Designing a nanobody against Rhodococcus isopentenyl-diphosphate delta-isomerase

The surface this nanobody covers lies toward the C-terminal end of its target, isopentenyl-diphosphate delta-isomerase from Rhodococcus, and takes in neighboring helices, the edge of a strand and the tail. Every structure and binding outcome here is computed, and none is measured.

The target sequence: MTLEPDLDIRRHVRLVDDASSDLGIVDKLHAHKDGGVRHRAFSVFMFSLDRRLLLQQRAATKYHWPLVWSNSCCGHPLSKSSVLGDAALRLQQELNVQAIDLTEAGTVEYRFDDSASDLTEWELNHVLFGTIGSTVAPNPDEVAATELVTPQQLREACAGRNVSAWFSTVLDTLLTSEVFLESKFSSEWQPTQGDRQ

The starting nanobody: QVQLVESGGGLAQAGGSLRLSCAASGRLSSDARMAWFRQPPGKEREFVAAGSWGMGVTYYADSVKGRFTISRDNAKNTVYLQMNSLKPEDTAVYYCAAIDNPFGSILFNADYWGQGTQVTVSS

Predicted complex (target, then binder):
């Protein structure tokens, strides 16, 4: 019988080297201190059947980025081969929501410092999207609020909110991906000709 | 108010190179993202490349990947598009754009646009 380590998606992250090869698992705080260590993350974009994007506001009690608005769900995958499964787990934990056709659109790498917390985000981010498949019931320990928005509402109605530093970057990664452009959501979220906004 | 001014367009031979510049005047936030779009003759404006230097990220349309490079000087006042291995289908008016809205997408709506600079690539 082989014992696997006790891994906790809320506490652990998976490190990657410069070639994106796996370097193992460390504690989340360790990965964000002293200029940060490069690790995997995911960002989920959940859409309603009428093609609105689900935003979340992080709970006030979150250590990182309290009360900040962001895409539907973010986290750190522990599995090398099942980032979709880890994302589905976090969707359940944070929003009590099931995803239909959760799909990876692409990856983006970024690094930035948060001077307020003296922490660094250095992430190879897996950008994922899917359809909201059940009632969204936010966990108040994780999420302060949610909102469904159109592209126009995102730009106009949300402009004064505090937003995660990574939001625009992961959104643009999603919107430029071929997988998303071929999806049923693209007609509402296309950056192409015939704009009727 | 921000103004964007493109320069560096002109005539090139297929296989050649050009470097476009976009000078920004006025105040952009450090998180502002800059992009290049182009409008080929008789076609709609299309995305070419974008950068978010606060995040260290660049994006490219599939049609230009490996041939074009977007960059920015350290003063953050000028964005460049290095265009290598030019093809006749790269002929277009090239526009610089900026998004200074953290919820915005450069691919959707830009806050500021330049006047454009013509690039013509002959075979």
């Amino acid at each position: 019988m082989t014992l696997e380590p006790d891994l906790d998606i809320r506490r652990h992250v998976r490190l990657v080297d410069d070639a994106s090869s796996d370097l193992g698992i460390v504690d989340k705080l360790h990965a964000h201190k002293d200029g940060g260590v490069r690790h995997r993350a995911f960002s989920v974009f959940m859409f309603s059947l009428d093609r609105r994007l689900l935003l979340q506001q992080r709970a006030a009690t979150k250590y990182h980025w309290p009360l900040v608005w962001s895409n539907s769900c973010c986290g750190h995958p522990l599995s090398k081969s099942s980032v979709l499964g880890d994302a589905a787990l976090r969707l359940q934990q944070e929003l009590n929501v099931q995803a239909i056709d959760l799909t990876e659109a692409g990856t983006v790498e970024y690094r930035f410092d948060d001077s307020a917390s003296d922490l660094t985000e250095w992430e190879l981010n897996h950008v994922l999207f899917g359809t909201i498949g059940s009632t969204v019931a936010p966990n108040p320990d994780e999420v302060a609020a949610t909102e469904l928005v159109t592209p126009q509402q995102l730009r106009e109605a949300c402009a004064g909110r505090n937003v995660s530093a990574w939001f625009s970057t992961v959104l643009d990664t999603l919107l430029t991906s071929e997988v998303f452009l071929e999806s049923k959501f693209s007609s509402e979220w296309q950056p192409t000709q015939g704009d009727r906004q | 108010q921000v103004q964007l001014v493109e320069s560096g367009g002109g005539l090139a031979q297929a296989g050649g190179s050009l470097r476009l510049s976009c000078a920004a005047s006025g105040r952009l936030s450090s998180d502002a993202r800059m992009a290049w779009f182009r409008q080929p003759p008789g076609k709609e404006r299309e995305f070419v490349a974008a950068g978010s230097w606060g995040m260290g990220v660049t994006y490219y349309a599939d049609s230009v990947k490996g041939r074009f490079t977007i960059s920015r000087d350290n003063a953050k006042n000028t964005v460049y598009l290095q265009m290598n291995s030019l093809k006749p289908e790269d002929t277009a008016v090239y526009y610089c754009a900026a998004i200074d809205n953290p919820f915005g997408s450069i691919l959707f709506n830009a806050d500021y646009w330049g006047q454009g600079t013509q690039v013509t690539v002959s075979s």

Numbering runs sequentially along each chain and follows no antibody scheme. The starting design is the first incumbent, the best design so far, and a script builds each variant by mutating the incumbent. Every mutation is in the binder.

Suppose we change Asn101 to Gln, Ile106 to Gly and Leu107 to Gly, all in CDR3. Would that be an upgrade? No, it is predicted to be a large downgrade. Asn101 only grazes the target, but Ile106 rests on target Asp172, and Leu107 on Leu175 and Pro191. The variant has no reliable pose, plausibly because the glycines remove that packing and loosen the loop.

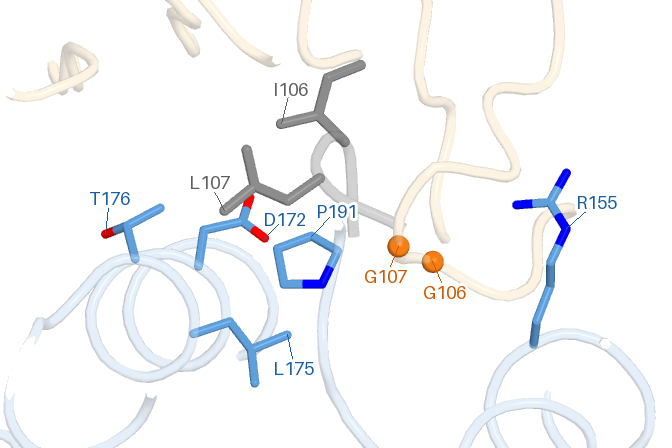
Ile106 to Gly and Leu107 to Gly, laid onto the earlier pose near target Asp172, Leu175 and Pro191, with old side chains gray, new ones orange and target residues blue. These views use one predicted model apiece and draw its polar contacts as dashes; the text follows the consensus of the predictions, so the two can differ.

Does changing Ser52 to Glu in CDR2 and Asn109 to Phe in CDR3 affect binding? It seems to: predicted binding improves. Ser52 hardly reaches target Thr169, whereas the longer Glu hydrogen-bonds to it. Position 109 moves from target Arg155 to Arg196 in the tail. The pose shifts, bringing binder Phe47 and Ile106 onto target Pro191. Either mutation could be responsible, and both are carried forward.

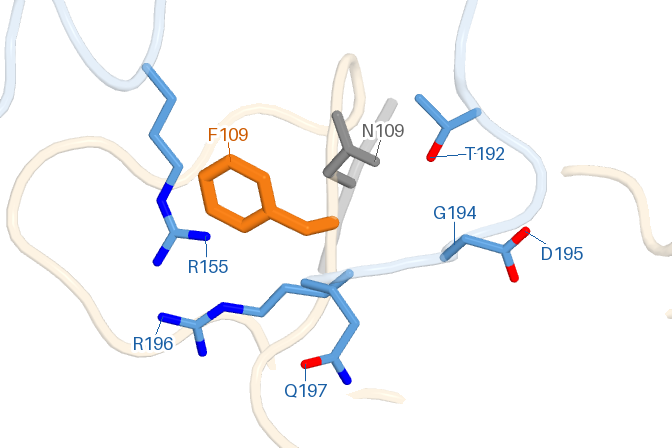
Asn109 to Phe, with target Arg155, Asp195 and Arg196.

Is there any binding penalty from Tyr59 to Arg in CDR2, with Gly104 to Tyr and Ile106 to His in CDR3? Yes, a penalty is predicted. Arg59 keeps the hydrogen bond to the target's Thr169 backbone but gives up Thr176. Tyr104 finds target Arg155 and Cys158, while His106 bonds to Asp172 but lets go of Pro191 and Thr192. The pose shifts, and the weaker grip on the tail may outweigh the new contacts.

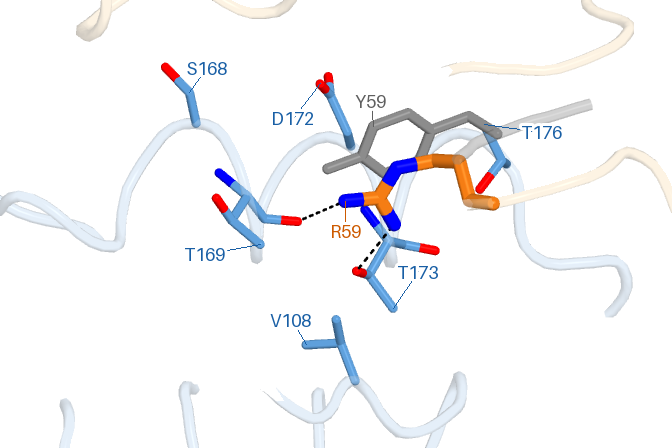
Tyr59 to Arg, with target Thr169, Asp172, Thr173 and Thr176.

Were the binder to carry Val57 to Ile in CDR2 and Phe103 to Ile in CDR3, how would it fare? Likely better than the incumbent, by prediction. Ile57 keeps target Val108 but loses Thr169. Ile103 keeps Phe167 and Ser168 but leaves Leu154, Cys158 and Val163. These losses do not explain the gain, though the loop may settle better, since binder Pro102 now meets target Cys158 and Ala159. Both mutations stay.

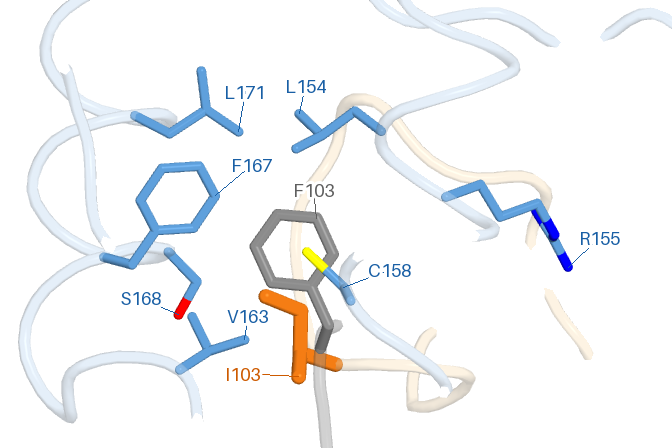
Phe103 to Ile, with target Leu154, Cys158, Val163, Phe167 and Ser168.

Is Arg33 to Glu in CDR1, together with Phe108 to Trp in CDR3, neutral for binding? No, it is predicted to be highly detrimental. Arg33 forms a salt bridge with target Asp172, and Glu puts a like charge there instead, with binder Glu52 now also close by. Trp108 packs on target Leu154 and Arg155 just as Phe does, so the charge reversal is the likelier cause.

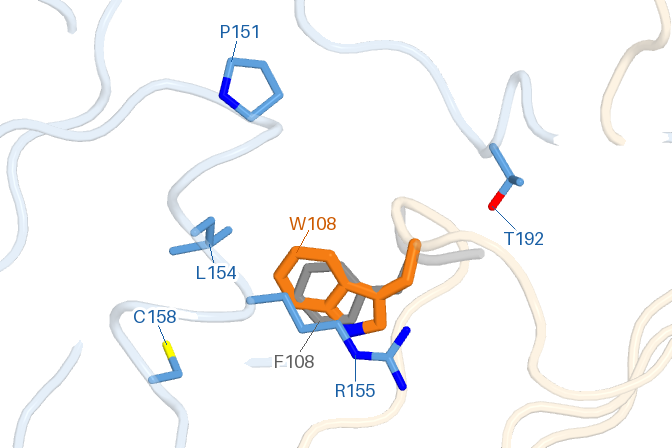
Phe108 to Trp, with target Pro151, Leu154 and Arg155.

Suppose we swap Arg33 to Phe and Ile106 to Val. Would binding benefit? No, the prediction is a steep downgrade, with no dependable pose. Phe cannot form the salt bridge to target Asp172, and Val offers less side chain where Ile106 touches Asp172, Leu175 and Pro191. Both losses may matter.

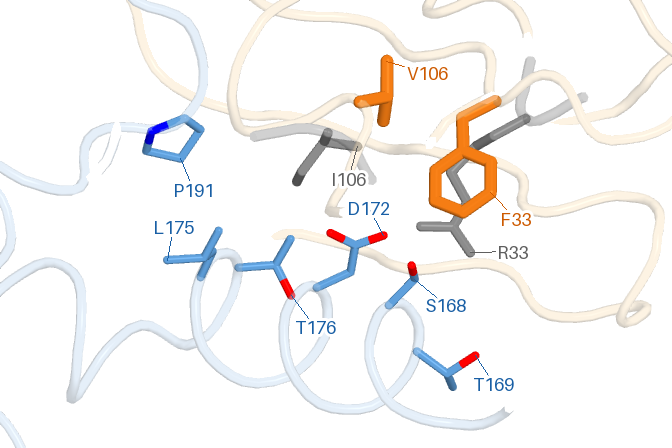
Arg33 to Phe and Ile106 to Val, with target Asp172, Leu175 and Pro191.

Do Ile103 to Tyr, Ile106 to Val and Phe109 to Glu make a difference? They seem to: modelled binding weakens greatly. Tyr103 trades target Phe167 for Cys158, Val163 and a bond to the Arg161 backbone. Val106 keeps most of its contacts but loses Leu175. Phe109 lies along target Arg155 and Thr192 to Gly194, whereas Glu bonds to Arg155, leaves that tail segment and sits near Asp195. Lost packing and charge repulsion probably both contribute.

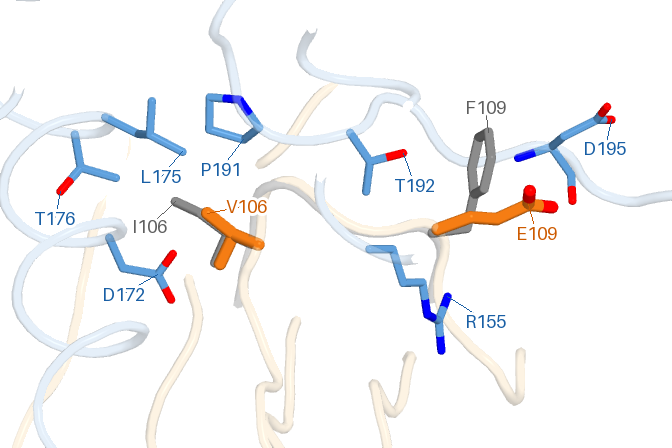
Ile106 to Val and Phe109 to Glu, with target Leu175, Pro191, Thr192 and Asp195.

Any penalty from Pro102 to His and Ser105 to Thr in CDR3? None is predicted, and no bonus either. His102 exchanges packing on target Arg155, Cys158 and Ala159 for a hydrogen bond to the Arg161 backbone. Thr105 preserves the hydroxyl's bond to target Asp172 and, with its extra methyl, touches Leu171. Gains and losses appear to balance, so the incumbent stands.

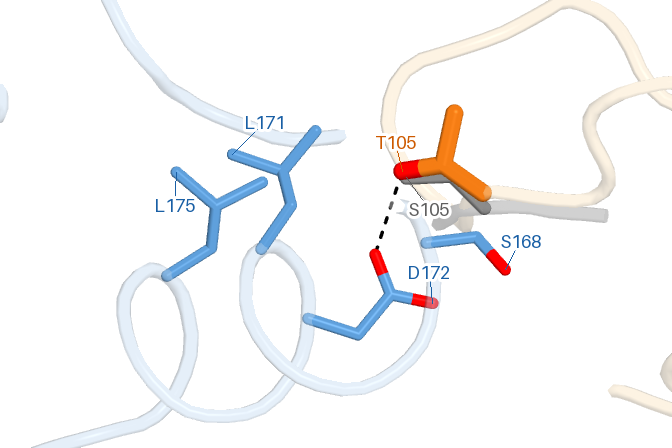
Ser105 to Thr, with target Ser168, Leu171 and Asp172.

How would a binder with Tyr59 to His, Pro102 to Phe and Phe109 to Asp fare? It is expected to bind worse than the incumbent. The shorter His59 still packs on the target helix but loses the bond to the Thr169 backbone. Phe102 gives up proline's packing and makes a backbone bond to target Ser168. Asp109 holds Arg155 but leaves the tail, and the pose shifts. As with Glu, an acid seems a poor substitute for the ring at 109.

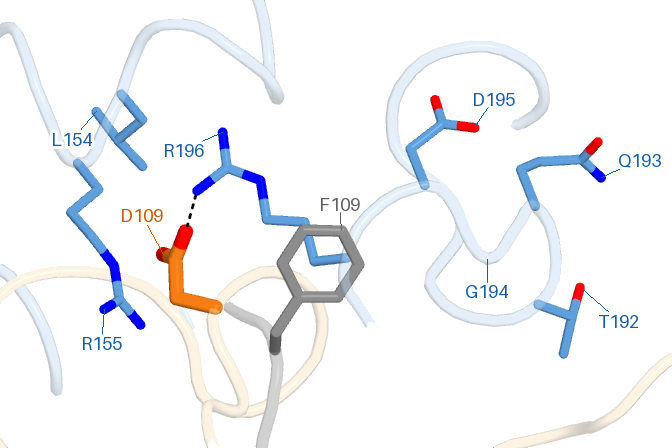
Phe109 to Asp, with target Arg155, Thr192, Gln193 and Gly194.

Are Ile103 to Thr and Ile106 to Val neutral as a pair? No, they are predicted to be detrimental. Thr103 makes a backbone bond to target Ser168 but loses the nonpolar contact with Phe167. Val106 drops Leu175 and Pro191 and only brushes Asp172. Binder Arg33 also loses its salt bridge, which suggests that trimming these side chains can unsettle contacts beyond their own.

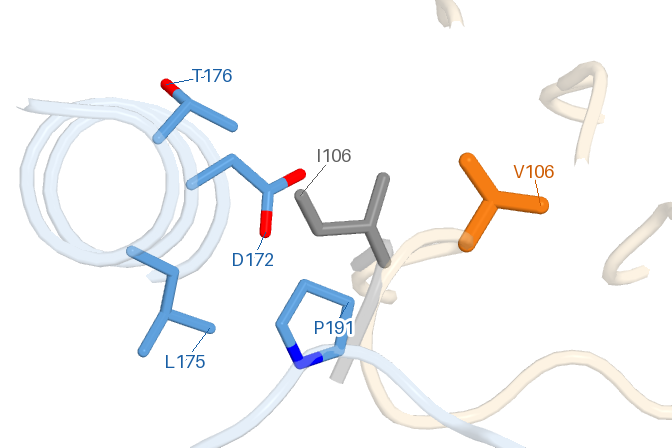
Ile106 to Val, with target Asp172, Leu175 and Pro191.

Suppose we introduce Tyr59 to Ile and Ser105 to Arg. Is that an upgrade? No, predicted binding falls sharply, and no convincing pose emerges. Ile lacks the hydroxyl and reach with which Tyr59 bonds to the target's Thr169 backbone. Arg105 might seem a good partner for target Asp172, but it could be too bulky where a small Ser makes the hydrogen bond.

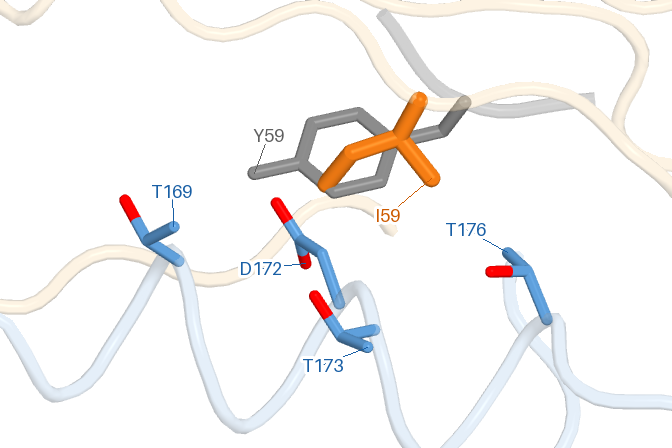
Tyr59 to Ile, with target Thr169, Asp172 and Thr173.

Does binding respond to Tyr59 to Val, Asn101 to Leu and Ile103 to Val? It seems to: the prediction is far weaker, without a trustworthy pose. Asn101 scarcely touches target Arg155, so any effect there may come through loop shape. The valines shorten side chains that contact target Thr169, Asp172 and Thr173 from position 59, and Phe167 and Ser168 from 103.

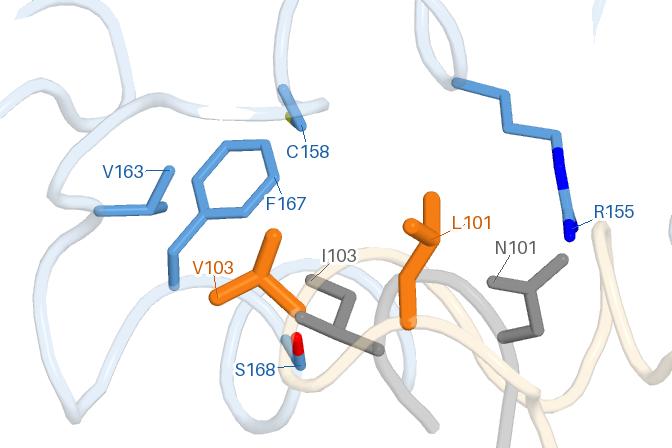
Asn101 to Leu and Ile103 to Val, with target Arg155, Phe167 and Ser168.

Is there a cost to Tyr59 to Ile, Leu107 to Gln and Phe108 to Trp? Yes, a heavy one is predicted, and the binder cannot be placed with confidence. Leu107 sits among target Leu171, Leu175 and Trp189, a greasy patch ill suited to a polar amide. Trp enlarges the ring that meets target Leu154 and Arg155. With Tyr59 also gone, the blame cannot be divided.

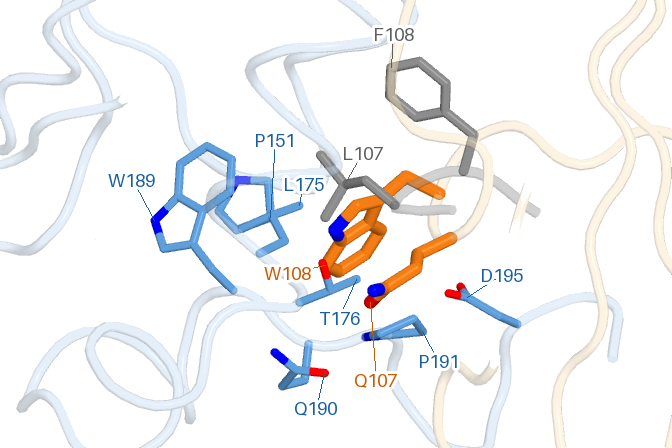
Leu107 to Gln and Phe108 to Trp, with target Pro151, Leu175 and Trp189.

Were the binder to carry Ile57 to Asn, Tyr59 to Thr and Asn101 to Gln, how would it compare? It is predicted to fare far worse, with no settled pose. Asn57 would put a polar group against target Val108, and Thr59 is probably too short to bond with Thr169. Ile, Val and Thr at 59 all branch close to the backbone, and each accompanies a lost pose, though always alongside other mutations.

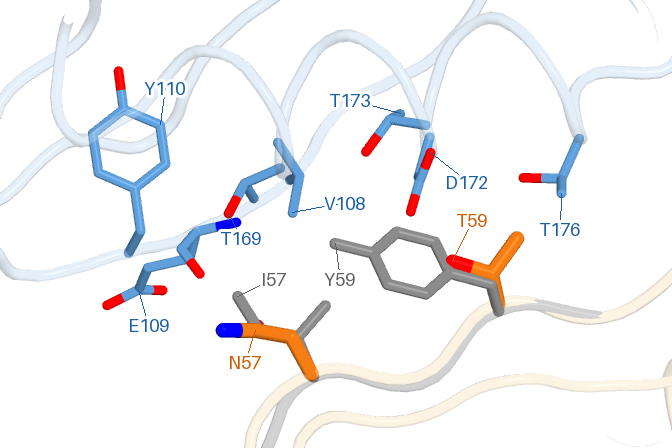
Ile57 to Asn and Tyr59 to Thr, laid onto the earlier pose near target Val108, Thr169 and Thr173.

Is Arg33 to Leu with Phe108 to Val a neutral change? No, it is computed to be very detrimental. Leu33 hardly touches target Asp172, and binder Glu52 ends up near that acid with no Arg to offset it. The pose shifts, and Val108 meets target Pro151 and Trp189 instead of Leu154 and Arg155. The missing salt bridge is again a likely contributor.

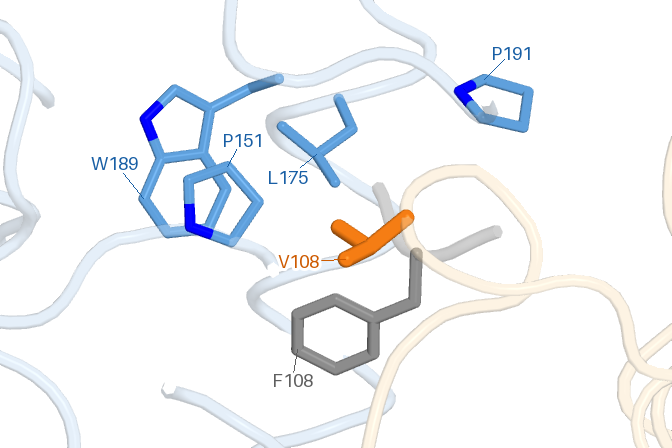
Phe108 to Val, with the old binder laid onto the new pose near target Pro151 and Trp189.

Suppose we change Trp53 to Phe and Met55 to Arg in CDR2, and Leu107 to Ile. Would that be an upgrade? Yes, an upgrade is predicted. Position 53 has no steady target contact either way, and Arg55 packs on target Phe112 as Met does. Ile107 loses Trp189 but keeps Leu171 and Leu175, and its backbone now hydrogen-bonds with the target's at Thr192, Gln193 and Gly194. That pairing is the most plausible source of the gain, although no variant isolates it. All three mutations are kept.

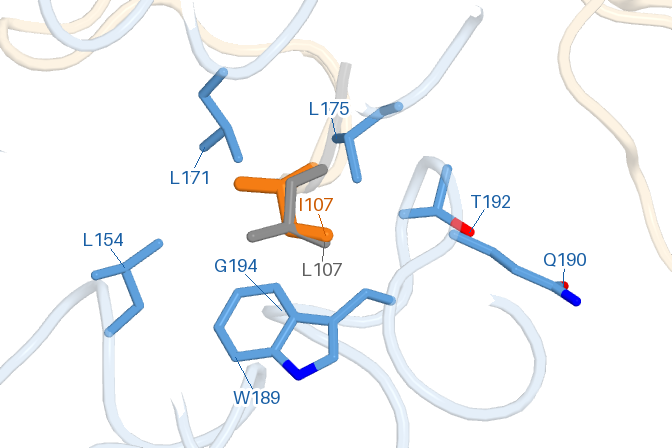
Leu107 to Ile, with target Leu171, Leu175, Trp189, Thr192 and Gly194.

This variant is the best overall, with a confidently modelled interface and predicted binding far better than the start. It combines Ser52 to Glu, Trp53 to Phe, Met55 to Arg, Val57 to Ile, Phe103 to Ile, Leu107 to Ile and Asn109 to Phe.

Its sequence: QVQLVESGGGLAQAGGSLRLSCAASGRLSSDARMAWFRQPPGKEREFVAAGEFGRGITYYADSVKGRFTISRDNAKNTVYLQMNSLKPEDTAVYYCAAIDNPIGSIIFFADYWGQGTQVTVSS

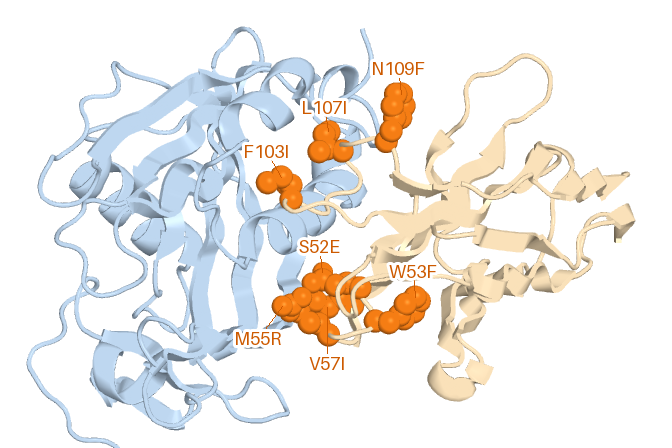
The whole final complex, with the target pale blue, the binder pale orange and side chains that differ from the start as orange spheres.

The predictions favor a binder organized around target Asp172 and its helix: Arg at binder position 33 for the salt bridge, a small hydroxyl side chain at 105, and Tyr at 59 to lie along the helix and bond to the Thr169 backbone. Glu52 adds a bond to Thr169, but seems to rely on Arg33 to offset its charge.

Around that center, they favor nonpolar side chains on the binder: Ile57 against target Val108, Ile103 against Phe167, Ile106 against Pro191, Ile107 against Leu171 and Leu175, Phe108 against Leu154 and Arg155, and Phe109 along the tail, which pairs with the CDR3 backbone. They disfavor losing the positive charge at 33, short branched residues at 59, bulk at 105, acids at 109, and smaller or polar residues at 103, 106 and 107. Because every variant combines mutations, each of these preferences remains an inference.